The target is an acylphosphatase from Bacillota: MVRYFIKVKGKVQGVGFRKYTKKIAKRYNVVGWVRNVADGTVEAEIQGKVNGVDQVIKALNRGSSSSKVRSIEVNKMKGLKKYNSFKIIYNLKV

The starting binder is a nanobody: QVQLVETGGGLVQAGGSLRLSCAASGRTISSYTMAWFRQAPGTEREFVALIILDGDTFYADSVKGRFVISRDNDKNMAYLQMNSLKSEDTAIYYCGAKYTRGNTYFLNAEDYDYWGQGTQVTVSS

Predicted structure:
Amino acid sequence: MVRYFIKVKGKVQGVGFRKYTKKIAKRYNVVGWVRNVADGTVEAEIQGKVNGVDQVIKALNRGSSSSKVRSIEVNKMKGLKKYNSFKIIYNLKV
Amino acid sequence: QVQLVETGGGLVQAGGSLRLSCAASGRTISSYTMAWFRQAPGTEREFVALIILDGDTFYADSVKGRFVISRDNDKNMAYLQMNSLKSEDTAIYYCGAKYTRGNTYFLNAEDYDYWGQGTQVTVSS
């Protein structure tokens, strides 16, 4: 079990990227969250078995059909959090 | 401020092995994610493998199980052991380095600050 914090740069907002991320995470039994950030990036935290998390990272690096991923930064986090699902986080003011 | 020089490329028959070396100078690589990328004619640089600060690794699907990336911070070196080589592994191999303060994977060529000049690997049938 590993936990990663991910920052995705590129044309990644307003193109279905968060829904794509949730779909991929569910496919590989990965929990955590994804959100848009005011600087135009997408942030995610993913937690699961190494093989599942690696597949999610590869899928995010490829991106959805409408997105253009320029770079992806994957930060290995210490310890695990209590997540039971993968959620899209909506921030109206941040 | 970091200079990288790749060595160890050459001609090898399919099924064979090569070991690439990346010699770094200017700064110690202990605070850098080190990676290998490759480029065949008419293509973009393709991610091959990386090694982060704590020694964890990440591999492209096409090389996983055949290639092994390693580092020796005391010698300021990174390595790529390439086993069971295939004709599709033919490319120029580049060593890249990215400064980081944490255990961070950088999967895209645009993320890397320093590159070597590359070393040619040719796999014949």
């Amino acid at each position: 079990m590993v936990r990663y914090f991910i920052k995705v740069k590129g044309k990644v907002q307003g193109v279905g990227f968060r829904k794509y991320t949730k779909k991929i995470a569910k496919r590989y039994n990965v929990v955590g969250w994804v959100r848009n950030v005011a600087d135009g990036t997408v942030e995610a935290e993913i937690q699961g078995k190494v093989n599942g998390v690696d597949q999610v990272i590869k899928a995010l690096n490829r991106g959805s059909s409408s997105s253009k991923v320029r770079s992806i930064e994957v930060n290995k986090m210490k310890g695990l959090k209590k997540y039971n699902s993968f959620k899209i986080i909506y921030n109206l003011k941040v | 401020q970091v200079q990288l020089v790749e060595t160890g490329g050459g001609l090898v028959q399919a099924g064979g092995s090569l070991r690439l070396s990346c010699a770094a100078s200017g700064r110690t690589i202990s605070s850098y994610t080190m990676a290998w990328f490759r480029q065949a004619p008419g293509t973009e640089r393709e991610f091959v493998a990386l090694i982060i600060l704590d020694g964890d690794t990440f591999y492209a699907d096409s090389v996983k199980g055949r290639f092994v990336i390693s580092r020796d911070n005391d010698k300021n070196m990174a390595y790529l052991q390439m086993n069971s080589l295939k004709s599709e592994d033919t490319a120029i191999y580049y060593c890249g380095a990215k400064y980081t303060r944490g255990n961070t994977y950088f999967l895209n060529a645009e993320d890397y600050d320093y590159w070597g000049q590359g070393t040619q690997v040719t796999v014949s049938s």

Residues are numbered sequentially along each chain, not by an antibody scheme. All structures and effects described here come from computational prediction and may not reflect real binding.

The site combines a target helix, bearing D54, I57, K58 and N61, with a strand running from R70 to K76. The binder's CDR3 lies along that strand and hydrogen-bonds to its backbone. From CDR2, binder F58 rests on the helix, while binder D54 and D56 form salt bridges with target K76. The binder's framework residue D61 pairs with target K58.

## Round 1: D111T

Binder D111, in CDR3, only grazes target S71 and I72. When D111T is introduced into the starting design, predicted binding is greatly weakened. The variant has no reliable pose. Such light contacts do not explain the loss, though a branched threonine may distort the loop.

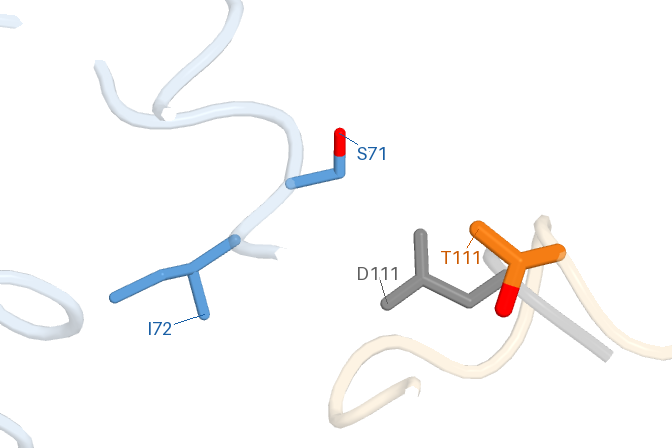
D111T beside target S71 and I72, with the old side chain in gray, the new one in orange and target residues in blue. Each close-up shows one of several predicted models, with close polar atoms joined by dashes; the text counts only contacts that most of the models share.

## Round 2: F58Q

Binder F58 packs against D54, I57 and K58 on the target helix. F58Q is expected to make the nanobody bind far worse. No dependable pose emerges, probably because a flexible, polar glutamine cannot cover this patch as a flat hydrophobic ring does.

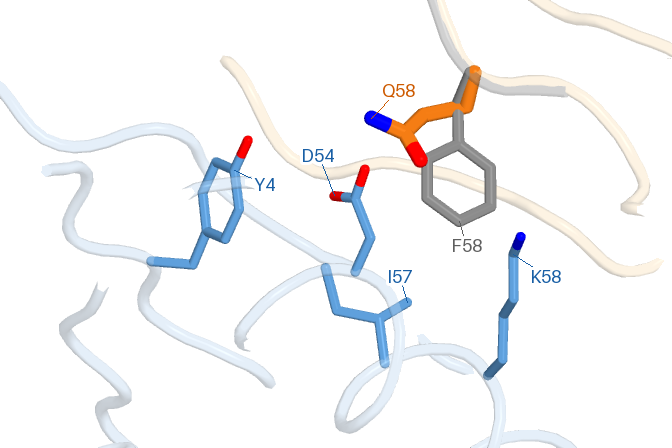
F58Q, overlaid on the earlier pose, with target Y4, D54, I57 and K58.

## Round 3: Y59H

Binder Y59, in CDR2, makes only faint contact with target K58. In the model, Y59H appears to compromise binding severely. The binder can no longer be placed with confidence. The contacts offer little explanation, but the tyrosine may support the nanobody's own structure.

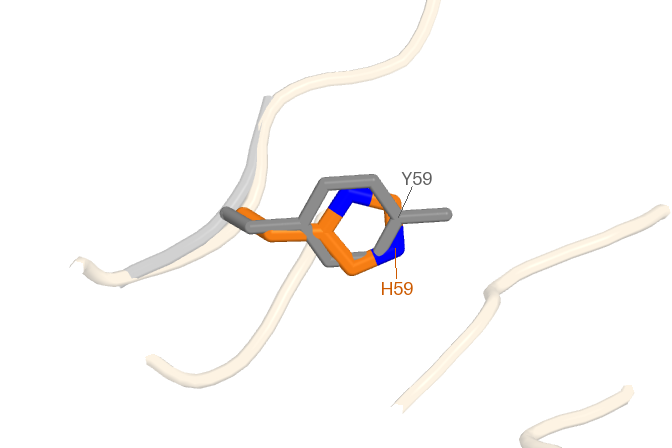
Y59H, overlaid on the earlier pose, with no target residue close enough to draw.

## Round 4: T104E

Binder T104, in CDR3, hydrogen-bonds to target N75. With T104E in the running best, predicted binding drops sharply, and the pose becomes uncertain. Glutamate may be too long for a position so close to the strand, and nearby target E73 could repel its charge.

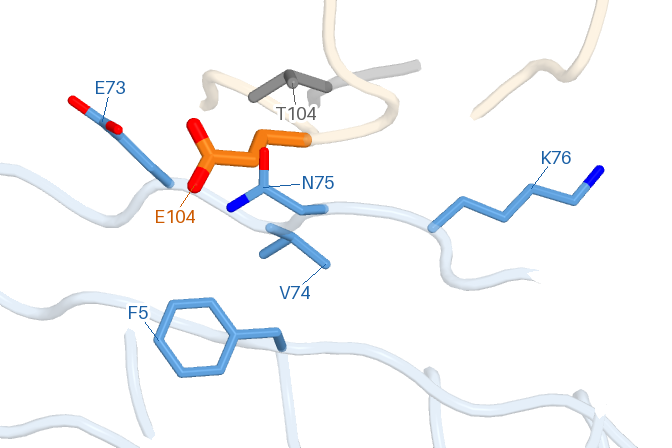
T104E, overlaid on the earlier pose, with target F5 and E73 through K76.

## Round 5: F106D

Binder F106, in CDR3, lies against target E73. F106D is predicted to make the nanobody bind much worse. No convincing pose is found. A likely cause is electrostatic, since the substitution puts one carboxylate next to another.

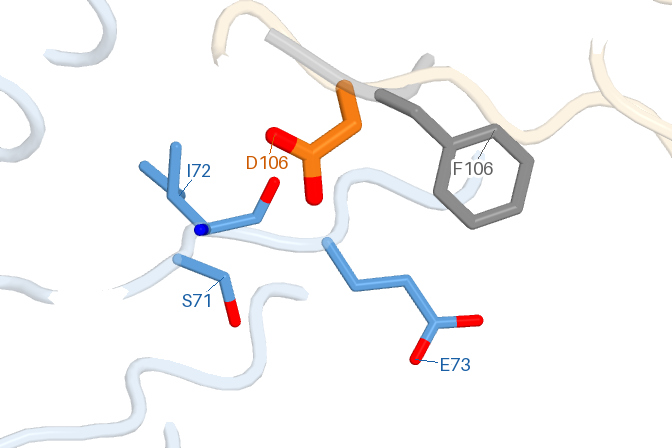
F106D with target S71, I72 and E73.

## Round 6: I52L

Binder I52, in CDR2, just brushes target K76. Computationally, I52L appears to damage binding badly, leaving no trustworthy pose. The contacts do not account for this. Leucine is the same size but branches differently, which might disturb the loop carrying binder D54 and D56.

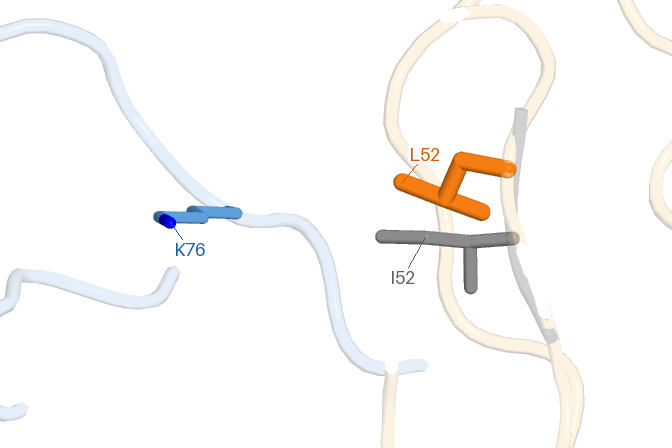
I52L with target K76.

## Round 7: D111G

The running best is still the starting design, with binder D111 at the fringe of target S71 and I72. When D111G is introduced, predicted binding improves, and the substitution is carried forward.

G111 makes no lasting contact with the target, but binder T104 now packs against target E73, so the benefit looks indirect. Threonine also removes the charge and fares badly, which suggests that glycine's small size or backbone freedom is what lets CDR3 settle.

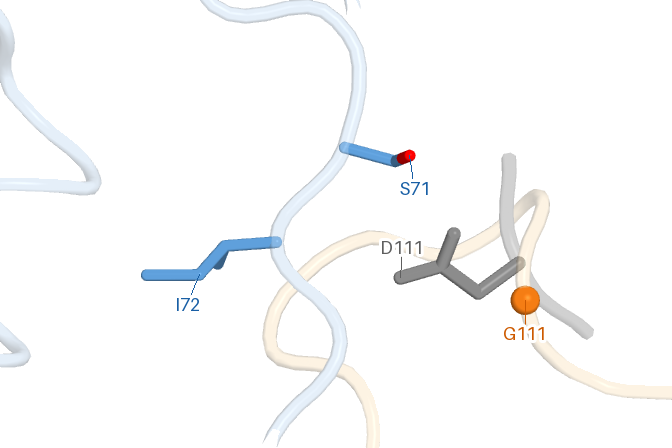
D111G with target S71 and I72.

## Round 8: N108T

Binder N108 hydrogen-bonds to target N61 and the backbone of I72, and packs against S71. N108T is expected to make the nanobody bind far worse. The model cannot settle on a pose. Asparagine's amide can both donate and accept hydrogen bonds, and the shorter threonine probably cannot span helix and strand in the same way.

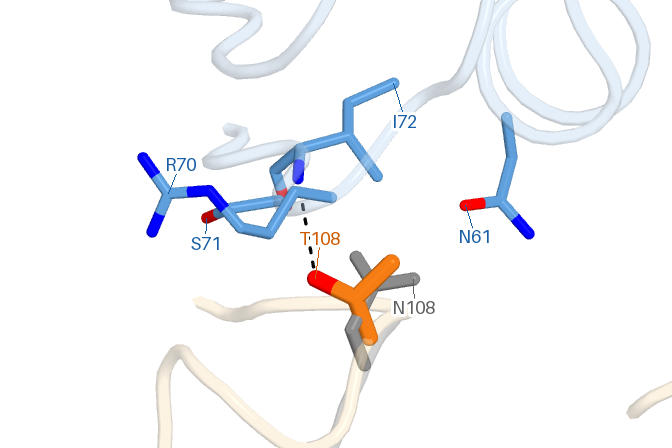
N108T with target N61, R70, S71 and I72.

## Round 9: L107P

In the running best, binder L107 packs against target I57, N61 and I72, and shares a backbone hydrogen bond with I72. In the prediction, L107P appears to compromise binding heavily.

The pose shifts, and P107 keeps no stable contact. Binder D54 loses its salt bridge to target K76, and binder F58 leaves target D54 and K58. Proline has no backbone NH and restricts the chain, so it probably spoils both strand pairing and hydrophobic packing.

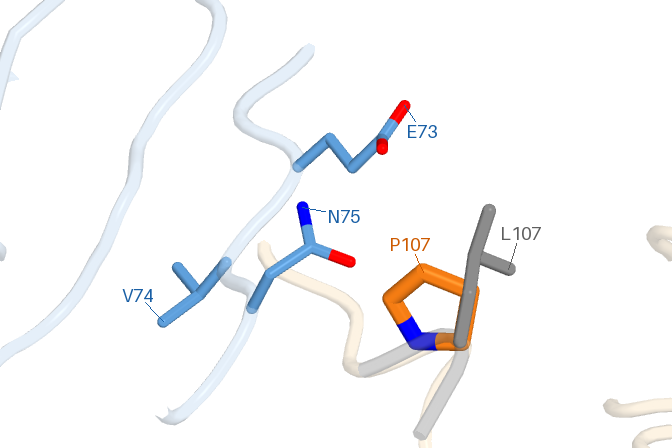
L107P, with the old binder overlaid on the new pose, beside target E73, V74 and N75.

## Round 10: E110N

Binder E110, in CDR3, packs against target R70 and S71 and forms a salt bridge with R70. Introducing E110N leaves predicted binding essentially unchanged, and the running best keeps E110. N110 hydrogen-bonds to the backbone of target R70 instead. Either this compensates, or the salt bridge contributes little, as is common near solvent.

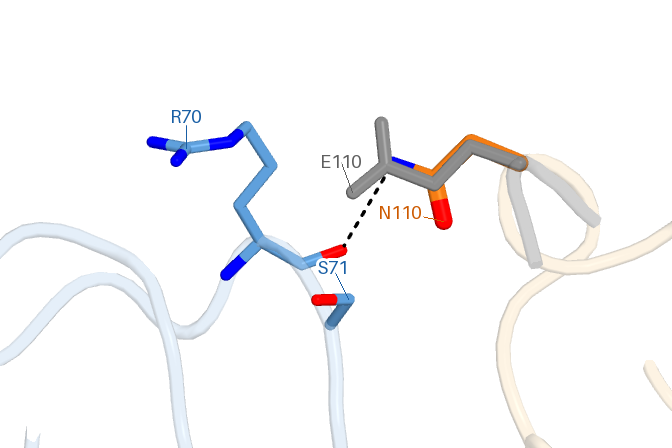
E110N with target R70 and S71.

## Round 11: T104S

Binder T104 now packs against target E73 and N75 and hydrogen-bonds to N75. T104S is predicted to make the nanobody bind better, and it joins D111G in the running best.

S104 retains only the packing against target N75, so the gain does not come from added contacts here. Dropping threonine's methyl group may let the loop lie more comfortably along the strand.

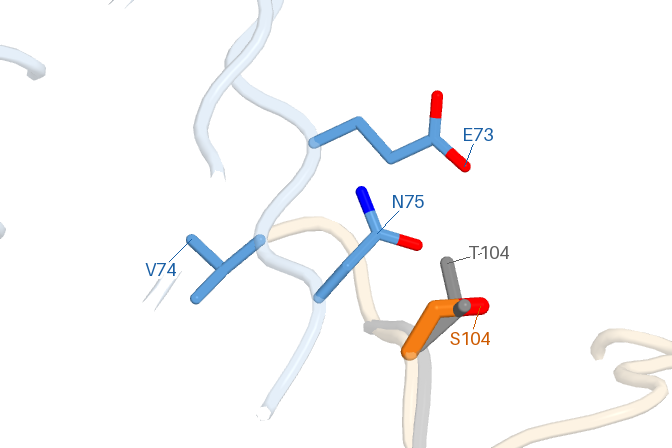
T104S with target E73, V74 and N75.

## Round 12: Y105F

Binder Y105 packs against target V74 and shares a backbone hydrogen bond with it. In the model, Y105F appears to boost binding, and it is carried forward.

F105 preserves these contacts. Elsewhere, the backbone of binder Y59 gains a hydrogen bond to target K58, and binder L107 picks up packing on target I57, a contact that comes and goes between models. A ring without a hydroxyl may suit these largely nonpolar surroundings better and let the binder sit closer to the helix.

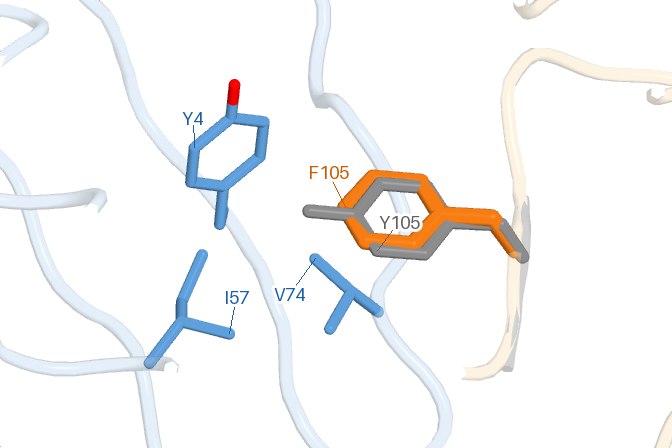
Y105F with target Y4, I57 and V74.

## Round 13: S104G

Binder S104 rests against target N75. When S104G enters the running best, predicted binding weakens, so serine stays.

G104 only skims target V74 and N75. The series at this position suggests a size optimum: glutamate is too long or unsuitably charged, threonine slightly bulky, and glycine too small or too flexible to hold the contact.

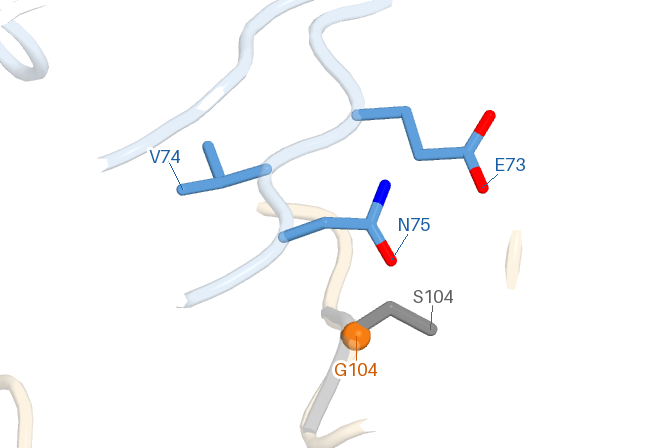
S104G with target E73, V74 and N75.

## Round 14: L107Y

Binder L107 sits against target I57, N61 and I72, with its backbone bonded to I72. L107Y is expected to make the nanobody bind far worse.

Y107 keeps only the packing on target I57, and binder F58 loses its hold on target D54, I57 and K58. A new salt bridge from binder K98 to target E73 does not make up for this. The larger ring probably overfills the space between helix and strand and pushes the binder away.

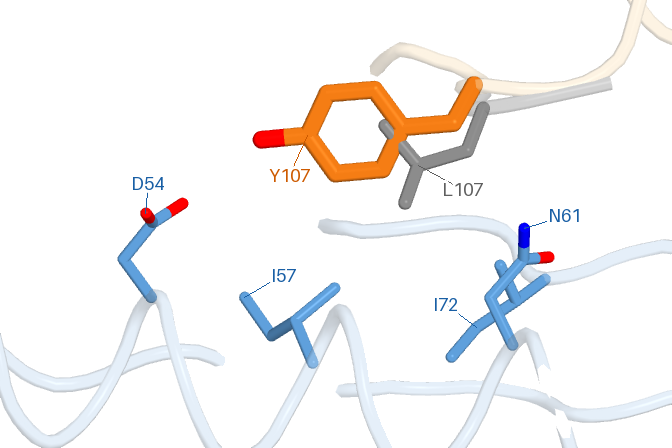
L107Y with target D54, I57, N61 and I72.

## Round 15: F106N

Binder F106 now lies across target S71, I72 and E73. By prediction, F106N appears to be neutral, and the running best keeps phenylalanine.

N106 hydrogen-bonds to target S71, while binder E110 loses its own hydrogen bond to that residue. Binder K98 gains a salt bridge with target E73. The ring thus seems replaceable, and since asparagine resembles aspartate in shape, the result for F106D probably reflects charge.

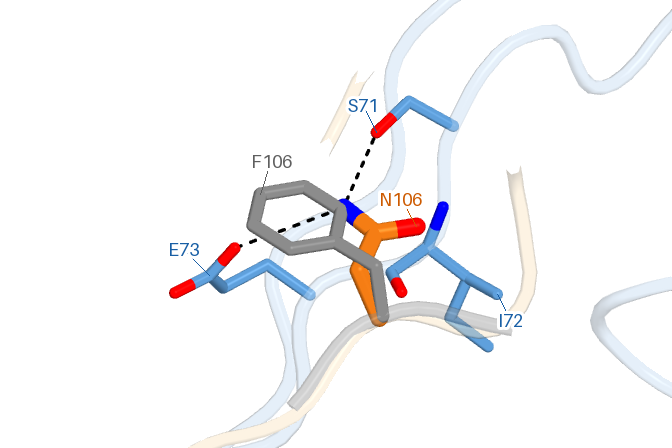
F106N with target S71, I72 and E73.

## Round 16: F58Y

Binder F58 still covers target D54, I57 and K58. Introducing F58Y weakens predicted binding, and it is not adopted.

Y58 hydrogen-bonds to target Y4 and still packs against target D54, but loses I57 and K58. Accommodating the hydroxyl may draw the ring off the helix, so that a new hydrogen bond costs more useful packing.

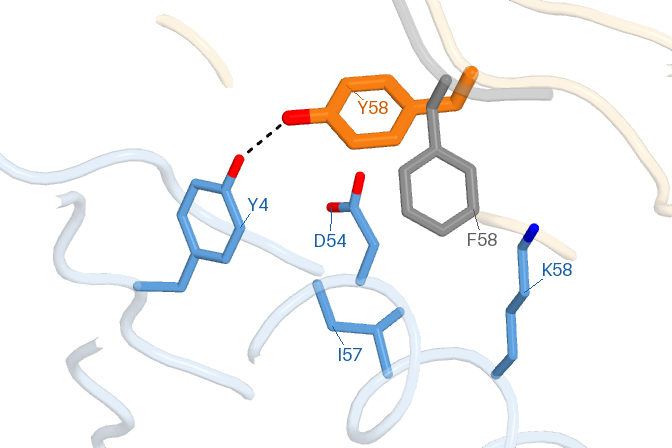
F58Y with target Y4, D54, I57 and K58.

## The resulting design

The best design overall carries T104S/Y105F/D111G, all in CDR3. It has a confidently modelled interface and is predicted to bind far better than the starting nanobody.

Its sequence is: QVQLVETGGGLVQAGGSLRLSCAASGRTISSYTMAWFRQAPGTEREFVALIILDGDTFYADSVKGRFVISRDNDKNMAYLQMNSLKSEDTAIYYCGAKYTRGNSFFLNAEGYDYWGQGTQVTVSS

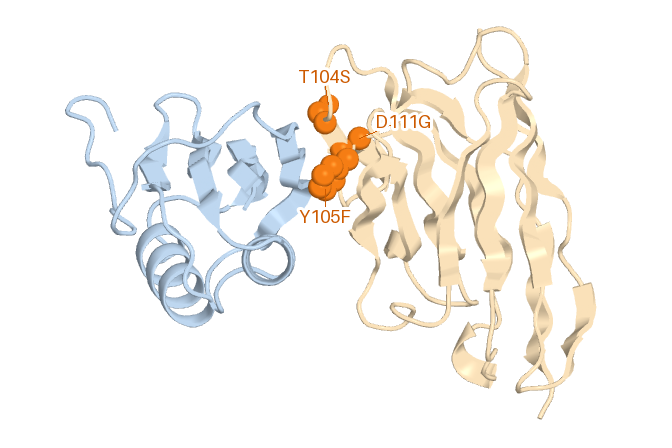
The whole final complex, with the target in pale blue, the binder in pale orange and the substituted side chains as orange spheres.

## What this target wants from a binder

The predictions favor a CDR3 that follows the target strand, with backbone hydrogen bonds from binder positions 103, 105 and 107 to target K76, V74 and I72. Along this loop, they favor a small serine at 104, phenylalanine over tyrosine at 105, leucine at 107 between helix and strand, and asparagine at 108 to link target N61 and I72. Glycine is preferred at binder 111, probably for the loop's shape. Binder 106 and 110 are more forgiving, each accepting asparagine.

Outside CDR3, the models favor phenylalanine at binder 58 against the target helix, and retaining binder I52 and Y59 despite their sparse contacts. Binder D54 and D56 pair with target K76, and binder D61 with target K58, although no round tests these acids.

The predictions argue against negative charge at binder 104 or 106 near target E73, glycine at 104, proline or a bulky ring at 107, threonine at 108 or 111, and polar groups at 58. At this site, a close fit appears to count for more than an extra hydrogen bond or salt bridge.